# Tuning a minibinder against a peptidase A2 domain

Our target is a peptidase A2 domain-containing protein from a Chloroflexota bacterium.

Target sequence: MATSEACWYSHCAFSSSSSPFVKVVHGWLANVSATVGDLAPFVEVTVRIDGHTERFDFLIDSGSDTSILMPVDAERLLGDQLFALDFERGEQSVRLDGLGASAFRILPISASLILEDDAQSPLTIGTQLWVADPEPAGNWNKPSLFGRDAIRPGDFELSYSKETVTLIRPDEE

The site combines helices and loops, offering nonpolar side chains alongside charged ones. We approach it with a 67-residue helical minibinder.

Starting binder: RMALYTIFSILFDAAASGSLSDEEVKALNSKTLREFLRYLRENVPDPDDVTPEEIIELFRKFLEERQ

The two are predicted to dock like this:
């Protein structure tokens, strides 16, 4: 941490300046459409609810302020319960996708988001996961979103020249 | 790798291009898409091996089998 007499940052000097431990999570680039398409950044996320877990490929989307489980993924996690949720009471999400915008309702879900770093150590993301309304048919052709809420407080690096996708997070646990 | 939501993009593109009948377009609703998702999980072991044309044929076969 800081080096002044009024030190107020990270321990400082630093033999204890043992590197802050960071967790490095590797994603990948994938095409979203079946045609020659975008090389979009993805990361594998384990979603846990009440001891039940599923693994999903999330699109890393810095244009979204929320992280959202879309219907294809939500159906696998929640089954029939997805269709019992009252999305009319949910919040509105508006998304730009290609030539237009779509709007749909989202509801919070009590779940943990877990990434696995390059040492296969778990990293829990402290953010609220949302579930998207399955009723709009156009929600079924979209990946789940890893939004800015989940990207903070770390770094996200996308390099097309290196063909790399990387999340770098402080290991404060 | 082709995720199952990408398969639905192929169906929606086919609808937009006029490649699906009116009845097939009406089938692009949440209930039918959920059922088709289950059908795909049971019947397509590797989505990466399926062409867009085969996806449309699978959807048509699925709809015929529902009747």
């Amino acid at each position: 941490m800081a080096t002044s007499e009024a030190c107020w940052y990270s321990h400082c000097a630093f033999s204890s300046s043992s590197s802050p431990f960071v967790k490095v999570v590797h994603g990948w680039l994938a095409n979203v459409s079946a045609t020659v398409g975008d090389l979009a950044p993805f990361v594998e996320v384990t979603v846990r609810i009440d001891g039940h877990t599923e693994r999903f490929d999330f699109l890393i989307d810095s244009g979204s302020d929320t992280s959202i489980l879309m219907p294809v993924d939500a159906e696998r996690l929640l089954g029939d319960q997805l269709f019992a949720l009252d999305f009319e009471r949910g919040e509105q999400s508006v998304r730009l996708d290609g030539l237009g915008a779509s709007a749909f309702r989202i509801l919070p879900i009590s779940a943990s988001l877990i990434l696995e770093d390059d040492a296969q150590s778990p990293l829990t993301i402290g953010t609220q996961l949302w579930v998207a309304d399955p009723e709009p048919a156009g929600n079924w052709n979209k990946p789940s979103l890893f939004g800015r809420d989940a990207i903070r407080p770390g770094d996200f690096e996308l390099s097309y020249s290196k063909e790399t996708v990387t999340l770098i997070r402080p290991d404060e646990e | 790798r082709m995720a199952l939501y990408t398969i639905f993009s192929i169906l929606f593109d086919a609808a937009a291009s006029g490649s699906l009948s009116d009845e097939e377009v009406k089938a692009l609703n949440s209930k039918t898409l959920r059922e088709f998702l289950r059908y795909l999980r049971e019947n397509v072991p590797d989505p990466d091996d399926v062409t867009p044309e085969e996806i449309i044929e699978l959807f048509r076969k699925f709809l015929e089998e529902r009747q």

Binder helix 1 lies against target residues including V72 and N141, while helix 3 faces target E75, D80, F83 and W140. Every structure and binding change here is computed, with nothing measured at the bench. Each design mutates the best binder so far, which we call the incumbent.

## F8→I

Modelled in complex with the target, this variant seems a stronger binder. The helix 1 phenylalanine rests against target V72, W140 and N141, and isoleucine keeps the latter two. Nearby contacts shift: binder L4 reaches target R76, and binder R1 pairs with target E44. A compact, branched side chain may let the helix settle better. This becomes the incumbent.

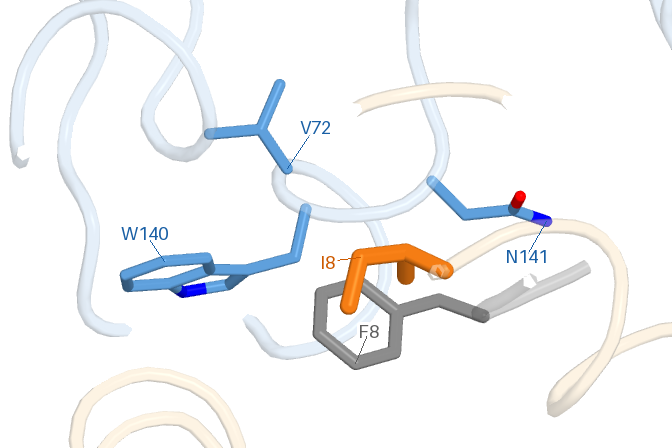
F8→I beside target V72, W140 and N141, with the old side chain gray, the new one orange and target residues blue. In every panel, a dashed line is a polar contact in that particular model; a bond that most other predictions lack is treated as absent in the text.

## Y5→M + F12→G

Introduced into this binder, the pair is a large predicted setback. In helix 1, Y5 nestles among target V32, S33, V36, N141, K142 and P143 and hydrogen-bonds to S33, while F12 covers target A137 and N141. With both rings gone, the binder has no reliable placement, and we cannot apportion the blame.

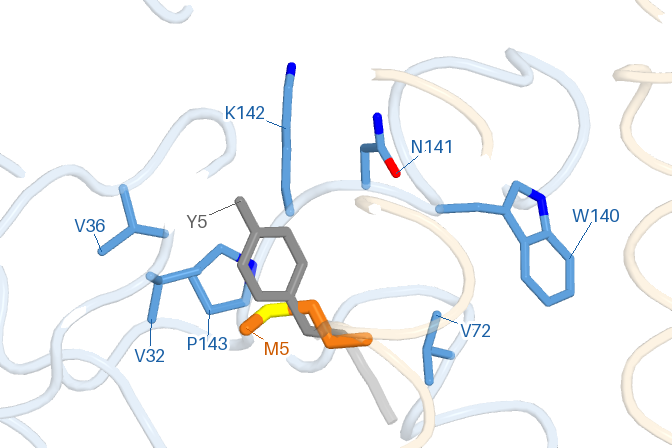
Y5→M among target V32, V36, N141, K142 and P143.

## F12→L + L28→N

With these mutations, we expect the binder's hold to loosen sharply. Leucine keeps target N141 but loses A137, whereas loop position 28 only grazes target A137 either way. Perhaps the ring's reach matters, although asparagine could also unsettle the binder's loop.

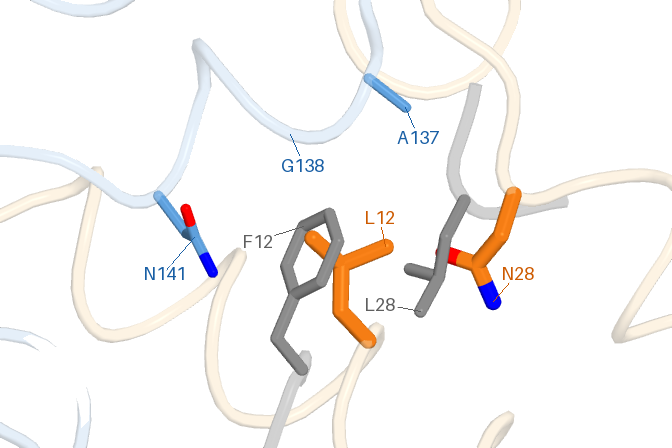
F12→L + L28→N near target A137, G138 and N141.

## S9→V + S30→L

The model says this pair greatly weakens the interface. The serines, in helices 1 and 3, hydrogen-bond to the backbone of target V32 and P134, respectively. Their nonpolar replacements cannot, and instead lean on target N141 and W140. Added nonpolar contact apparently fails to repay what is lost.

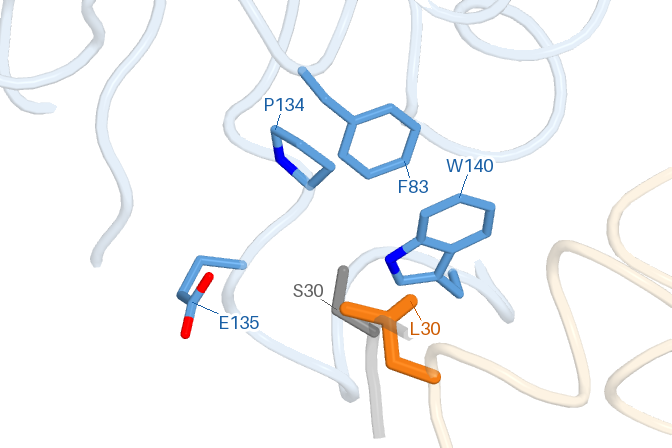
S30→L near target F83, P134, E135 and W140.

## Y5→G + F12→M

For this variant, predicted affinity falls far below the incumbent's. Glycine leaves nothing to fill the tyrosine's niche between the target's loops, and methionine replaces the ring over target A137 and N141. No dependable complex emerges. Glycine's poor fit in helices may add to the trouble.

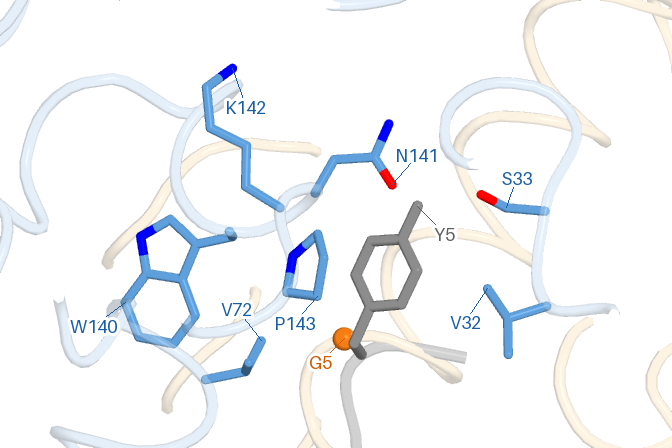
Y5→G laid onto the earlier design's pose, near target V32, S33, K142 and P143.

## Y5→E + L37→F

Computed binding deteriorates badly against the incumbent. Glutamate brings charge to a position bordered by target V32, V36 and P143. In helix 3, phenylalanine adds bulk where leucine meets target V72 and W140. Either could explain why the model cannot settle on a pose.

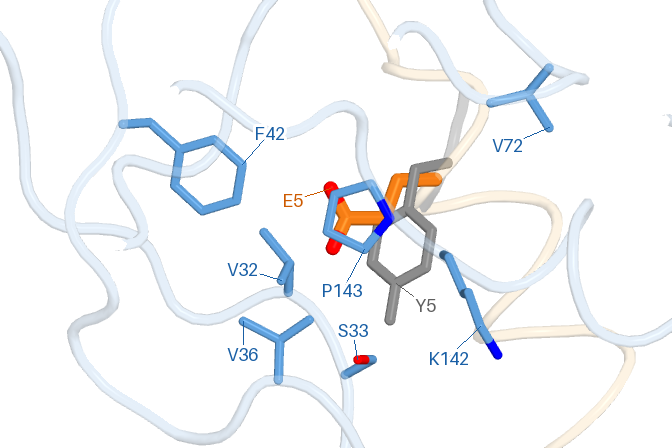
Y5→E laid onto the earlier design's pose, near target V32, V36, K142 and P143.

## R34→H

In the modelled complex, this variant seems no different as a binder. The helix 3 arginine forms a salt bridge with target D80 and lies against F83 and W140. Histidine keeps those aromatic neighbours, adds target G79, and hydrogen-bonds to target E75 and D80. It looks like an even trade, and the incumbent stays.

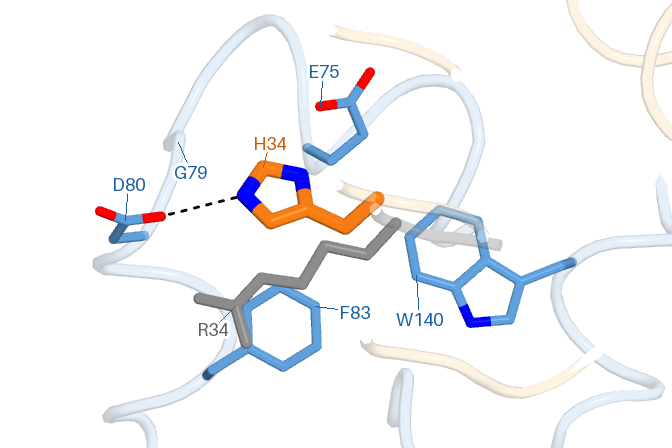
R34→H among target E75, G79, D80, F83 and W140.

## L4→Y + L33→F

This pair is a severe setback for predicted binding. L4 in helix 1 touches target R76, and L33 in helix 3 touches target W140. With rings at both positions, the binder's placement becomes uncertain. Crowding is plausible, but we have no trustworthy contacts to confirm it.

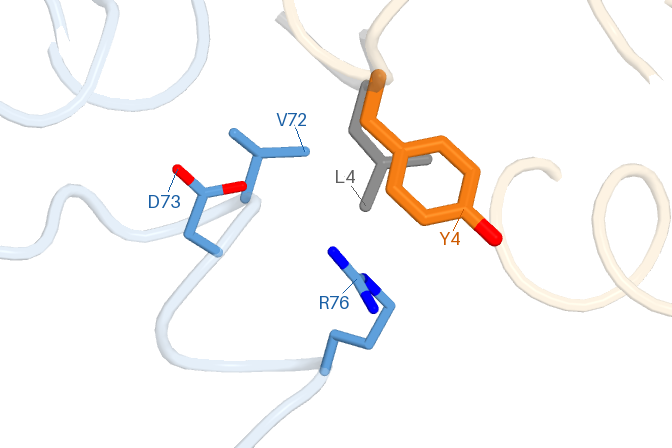
L4→Y near target V72, D73 and R76.

## Y5→K + N29→R

Once these are present, the modelled hold loosens drastically, with no convincing pose. Loop residue N29 only brushes target A137, so suspicion falls mainly on position 5. Lysine supplies no ring and brings positive charge where tyrosine meets target K142.

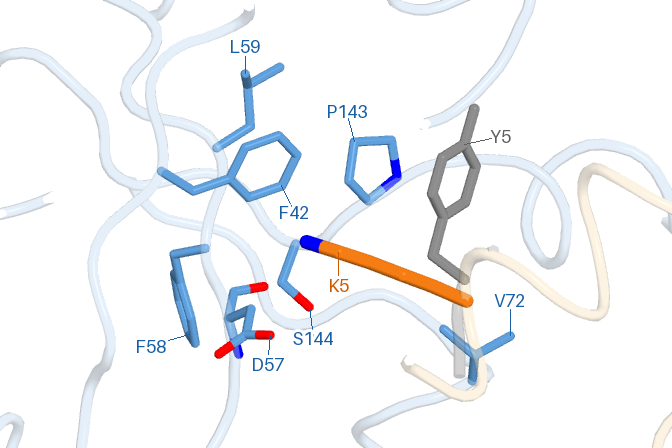
Y5→K laid onto the earlier design's pose, near target F42, D57, V72 and P143.

## D13→V + L28→K

The model says these mutations weaken the interface substantially. D13 in helix 1 only skims target S33 and A34, and valine makes no lasting contact. Position 28 remains marginal beside target A137. Elsewhere, binder S30 loses its hydrogen bond to target P134, but the contacts do not really explain so large a drop.

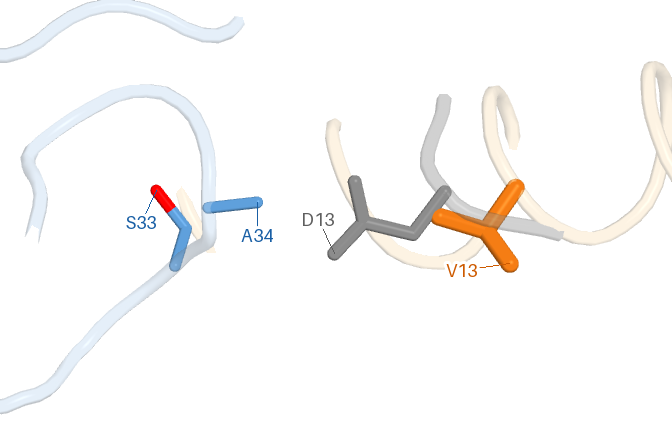
D13→V near target S33 and A34.

## K31→R + R34→H

Here predicted affinity rises above the incumbent's. In helix 3, K31 has no steady partner, whereas arginine reaches target F83, its flat guanidinium group being well suited to an aromatic neighbour. H34 again hydrogen-bonds to target E75 and D80. Because R34→H alone is neutral, the gain points to R31, by itself or together with the histidine. We carry both forward.

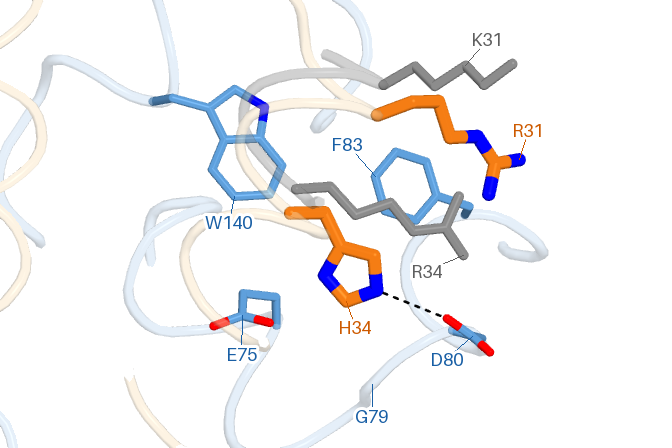
K31→R + R34→H beside target E75, D80, F83 and W140.

## R1→F + R31→Y

Computed binding deteriorates steeply versus the new incumbent. At the binder's N terminus, R1 forms salt bridges with target E44 and D57 and touches W28; phenylalanine merely grazes D57. Tyrosine at 31 scarcely reaches target F83, and binder Y5 loses its hydrogen bond to target S33. Rings appear poor substitutes for this pair of arginines.

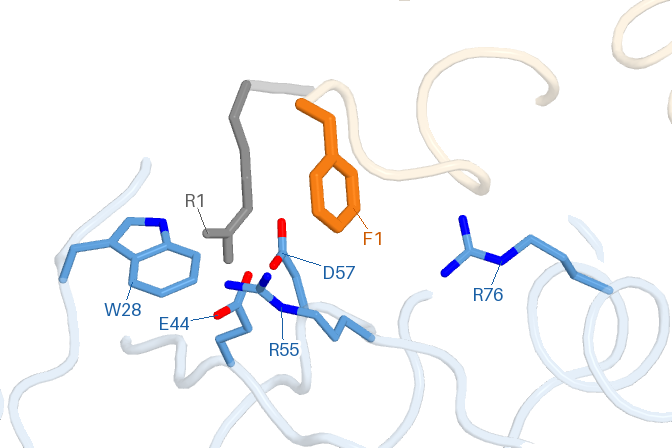
R1→F near target W28, E44 and D57.

## T6→V + I8→W

Modelled with the target, this variant seems a far weaker binder and finds no secure position. In helix 1, T6 has only a glancing contact with target V32, but I8 now sits against target V72, W140 and N141. Since isoleucine outperforms phenylalanine there, tryptophan may simply be too large, though valine could contribute.

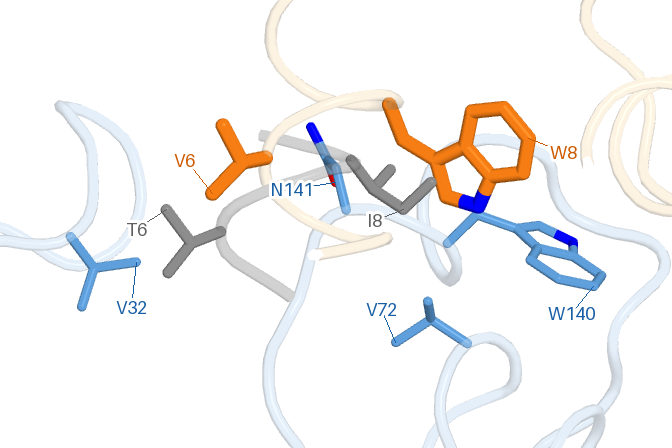
T6→V + I8→W near target V32, V72, W140 and N141.

## I8→M + R38→Y

In this binder, the combination is a predicted setback. Methionine keeps target V72 and W140 but loses N141. In helix 3, tyrosine gives up arginine's salt bridge with target D80 for faint contacts with E75, G79 and D80. The cost could come from methionine's flexibility, from the change at 38, or both.

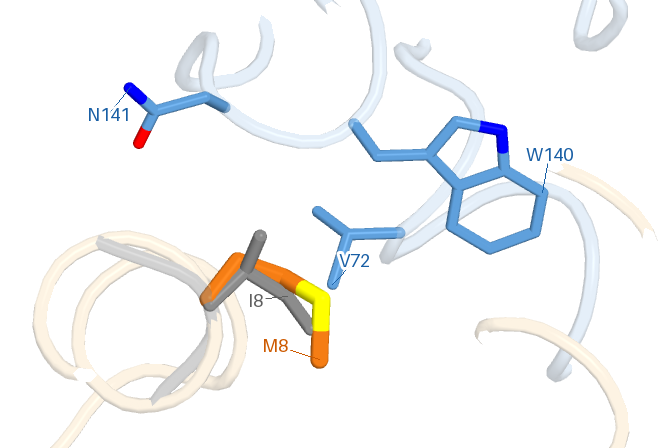
I8→M beside target V72, W140 and N141.

## S9→Y + R41→E

Given these mutations, the hold is expected to slacken markedly. Tyrosine exchanges serine's hydrogen bond to the target V32 backbone for contact with S33 and N141, while binder Y5 loses target S33 and V36. The new ring may be displacing its neighbour. In helix 3, the charge reversal also removes R41's salt bridge with target E75.

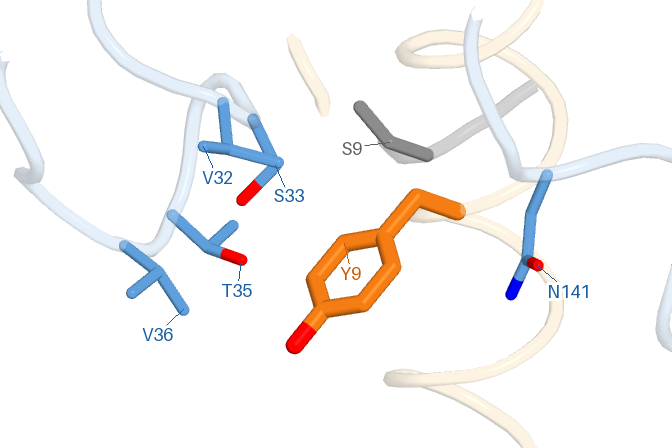
S9→Y near target V32, S33, V36 and N141.

## L4→S + S9→H

The model says this pair strengthens the interface. Position 4 moves from target R76 to V72. Histidine gives up serine's backbone hydrogen bond, but rests against target S33 and makes a new one to N141. Unlike valine or tyrosine here, it gains a polar bond in return, which may help, though we cannot separate the mutations. Binder R1 loses target E44, so that salt bridge looks dispensable. This is our new incumbent.

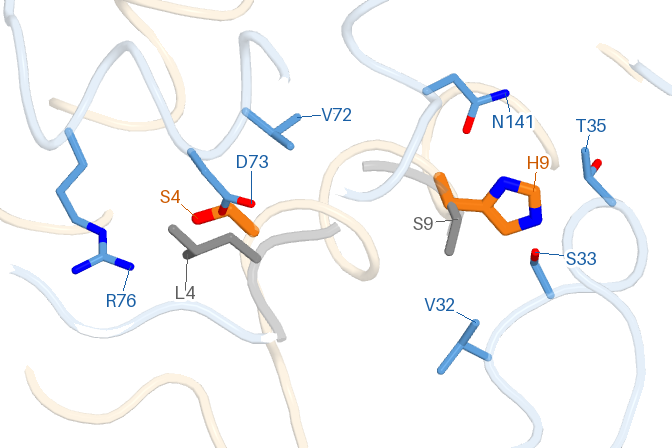
L4→S + S9→H near target V32, S33, V72, R76 and N141.

## S30→V + L37→V

Predicted affinity drops well below the incumbent's. Valine at 30 keeps target E135 and W140 and adds F83, P134 and A137, yet binder R31 loses F83. Valine at 37 keeps target W140 but no longer reaches E75. Notice that a wider set of contacts need not help: these branched residues may shift or strain helix 3.

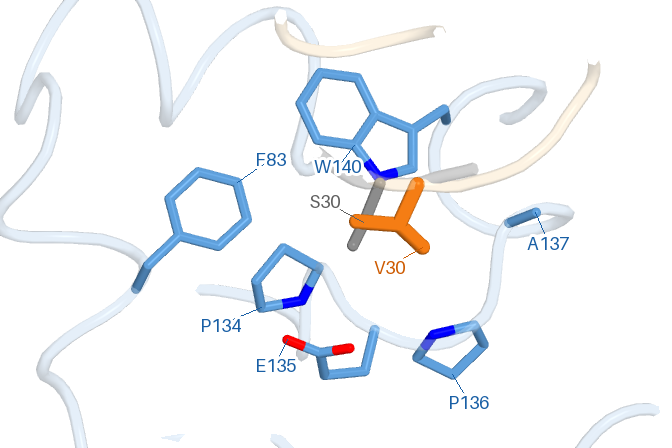
S30→V among target F83, P134, E135, A137 and W140.

## Y5→W + R41→N

Computed binding deteriorates against the incumbent. Tryptophan keeps target V32, K142 and P143 and adds V72, but loses V36, N141 and the hydrogen bond to S33. Asparagine abandons the salt bridge to target E75. The complex survives, unlike with the nonaromatic replacements for Y5, hinting that a ring matters, although the accompanying mutations differ.

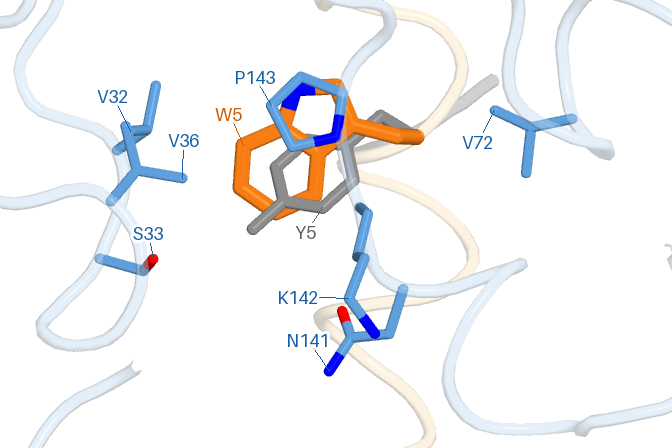
Y5→W among target V32, S33, V72, K142 and P143.

## R38→Q

In its modelled complex, this variant seems to bind about as well as the incumbent. Glutamine gives up the salt bridge with target D80 and only brushes E75. That bridge apparently adds little, perhaps because binder H34 also engages D80. The incumbent keeps its arginine.

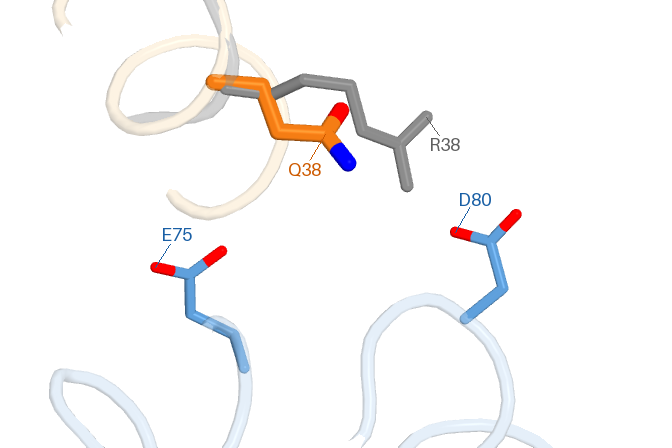
R38→Q near target E75 and D80.

## What this target wants

Our best design carries L4→S + F8→I + S9→H + K31→R + R34→H. It is predicted to bind far better than the starting binder, with a confidently modelled interface.

Final binder: RMASYTIIHILFDAAASGSLSDEEVKALNSRTLHEFLRYLRENVPDPDDVTPEEIIELFRKFLEERQ

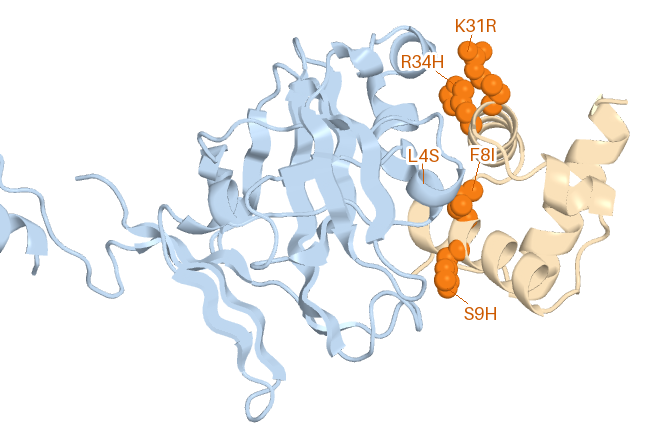
The final complex, with the target pale blue, the binder pale orange and side chains that differ from the start as orange spheres.

On helix 1, the predictions favor tyrosine at 5, filling the space between the target's loops and hydrogen-bonding to target S33. They favor compact, nonpolar isoleucine at 8 against target V72 and W140, and phenylalanine at 12 over target A137 and N141. A small serine at 4 works together with histidine at 9, which hydrogen-bonds to target N141.

On helix 3, they favor a small polar residue at 30, arginine at 31 against target F83, and leucines at 33 and 37 against target W140. Histidine at 34 accompanies R31 and engages target E75 and D80. Arginines at 1 and 41, paired with target D57 and E75, seem worth keeping, while position 38 tolerates glutamine.

The predictions discourage removing the rings at 5 and 12, adding large rings at 4, 8, 33 or 37, and making 9 or 30 nonpolar. Most of these warnings come from paired mutations, so treat each individual position with caution.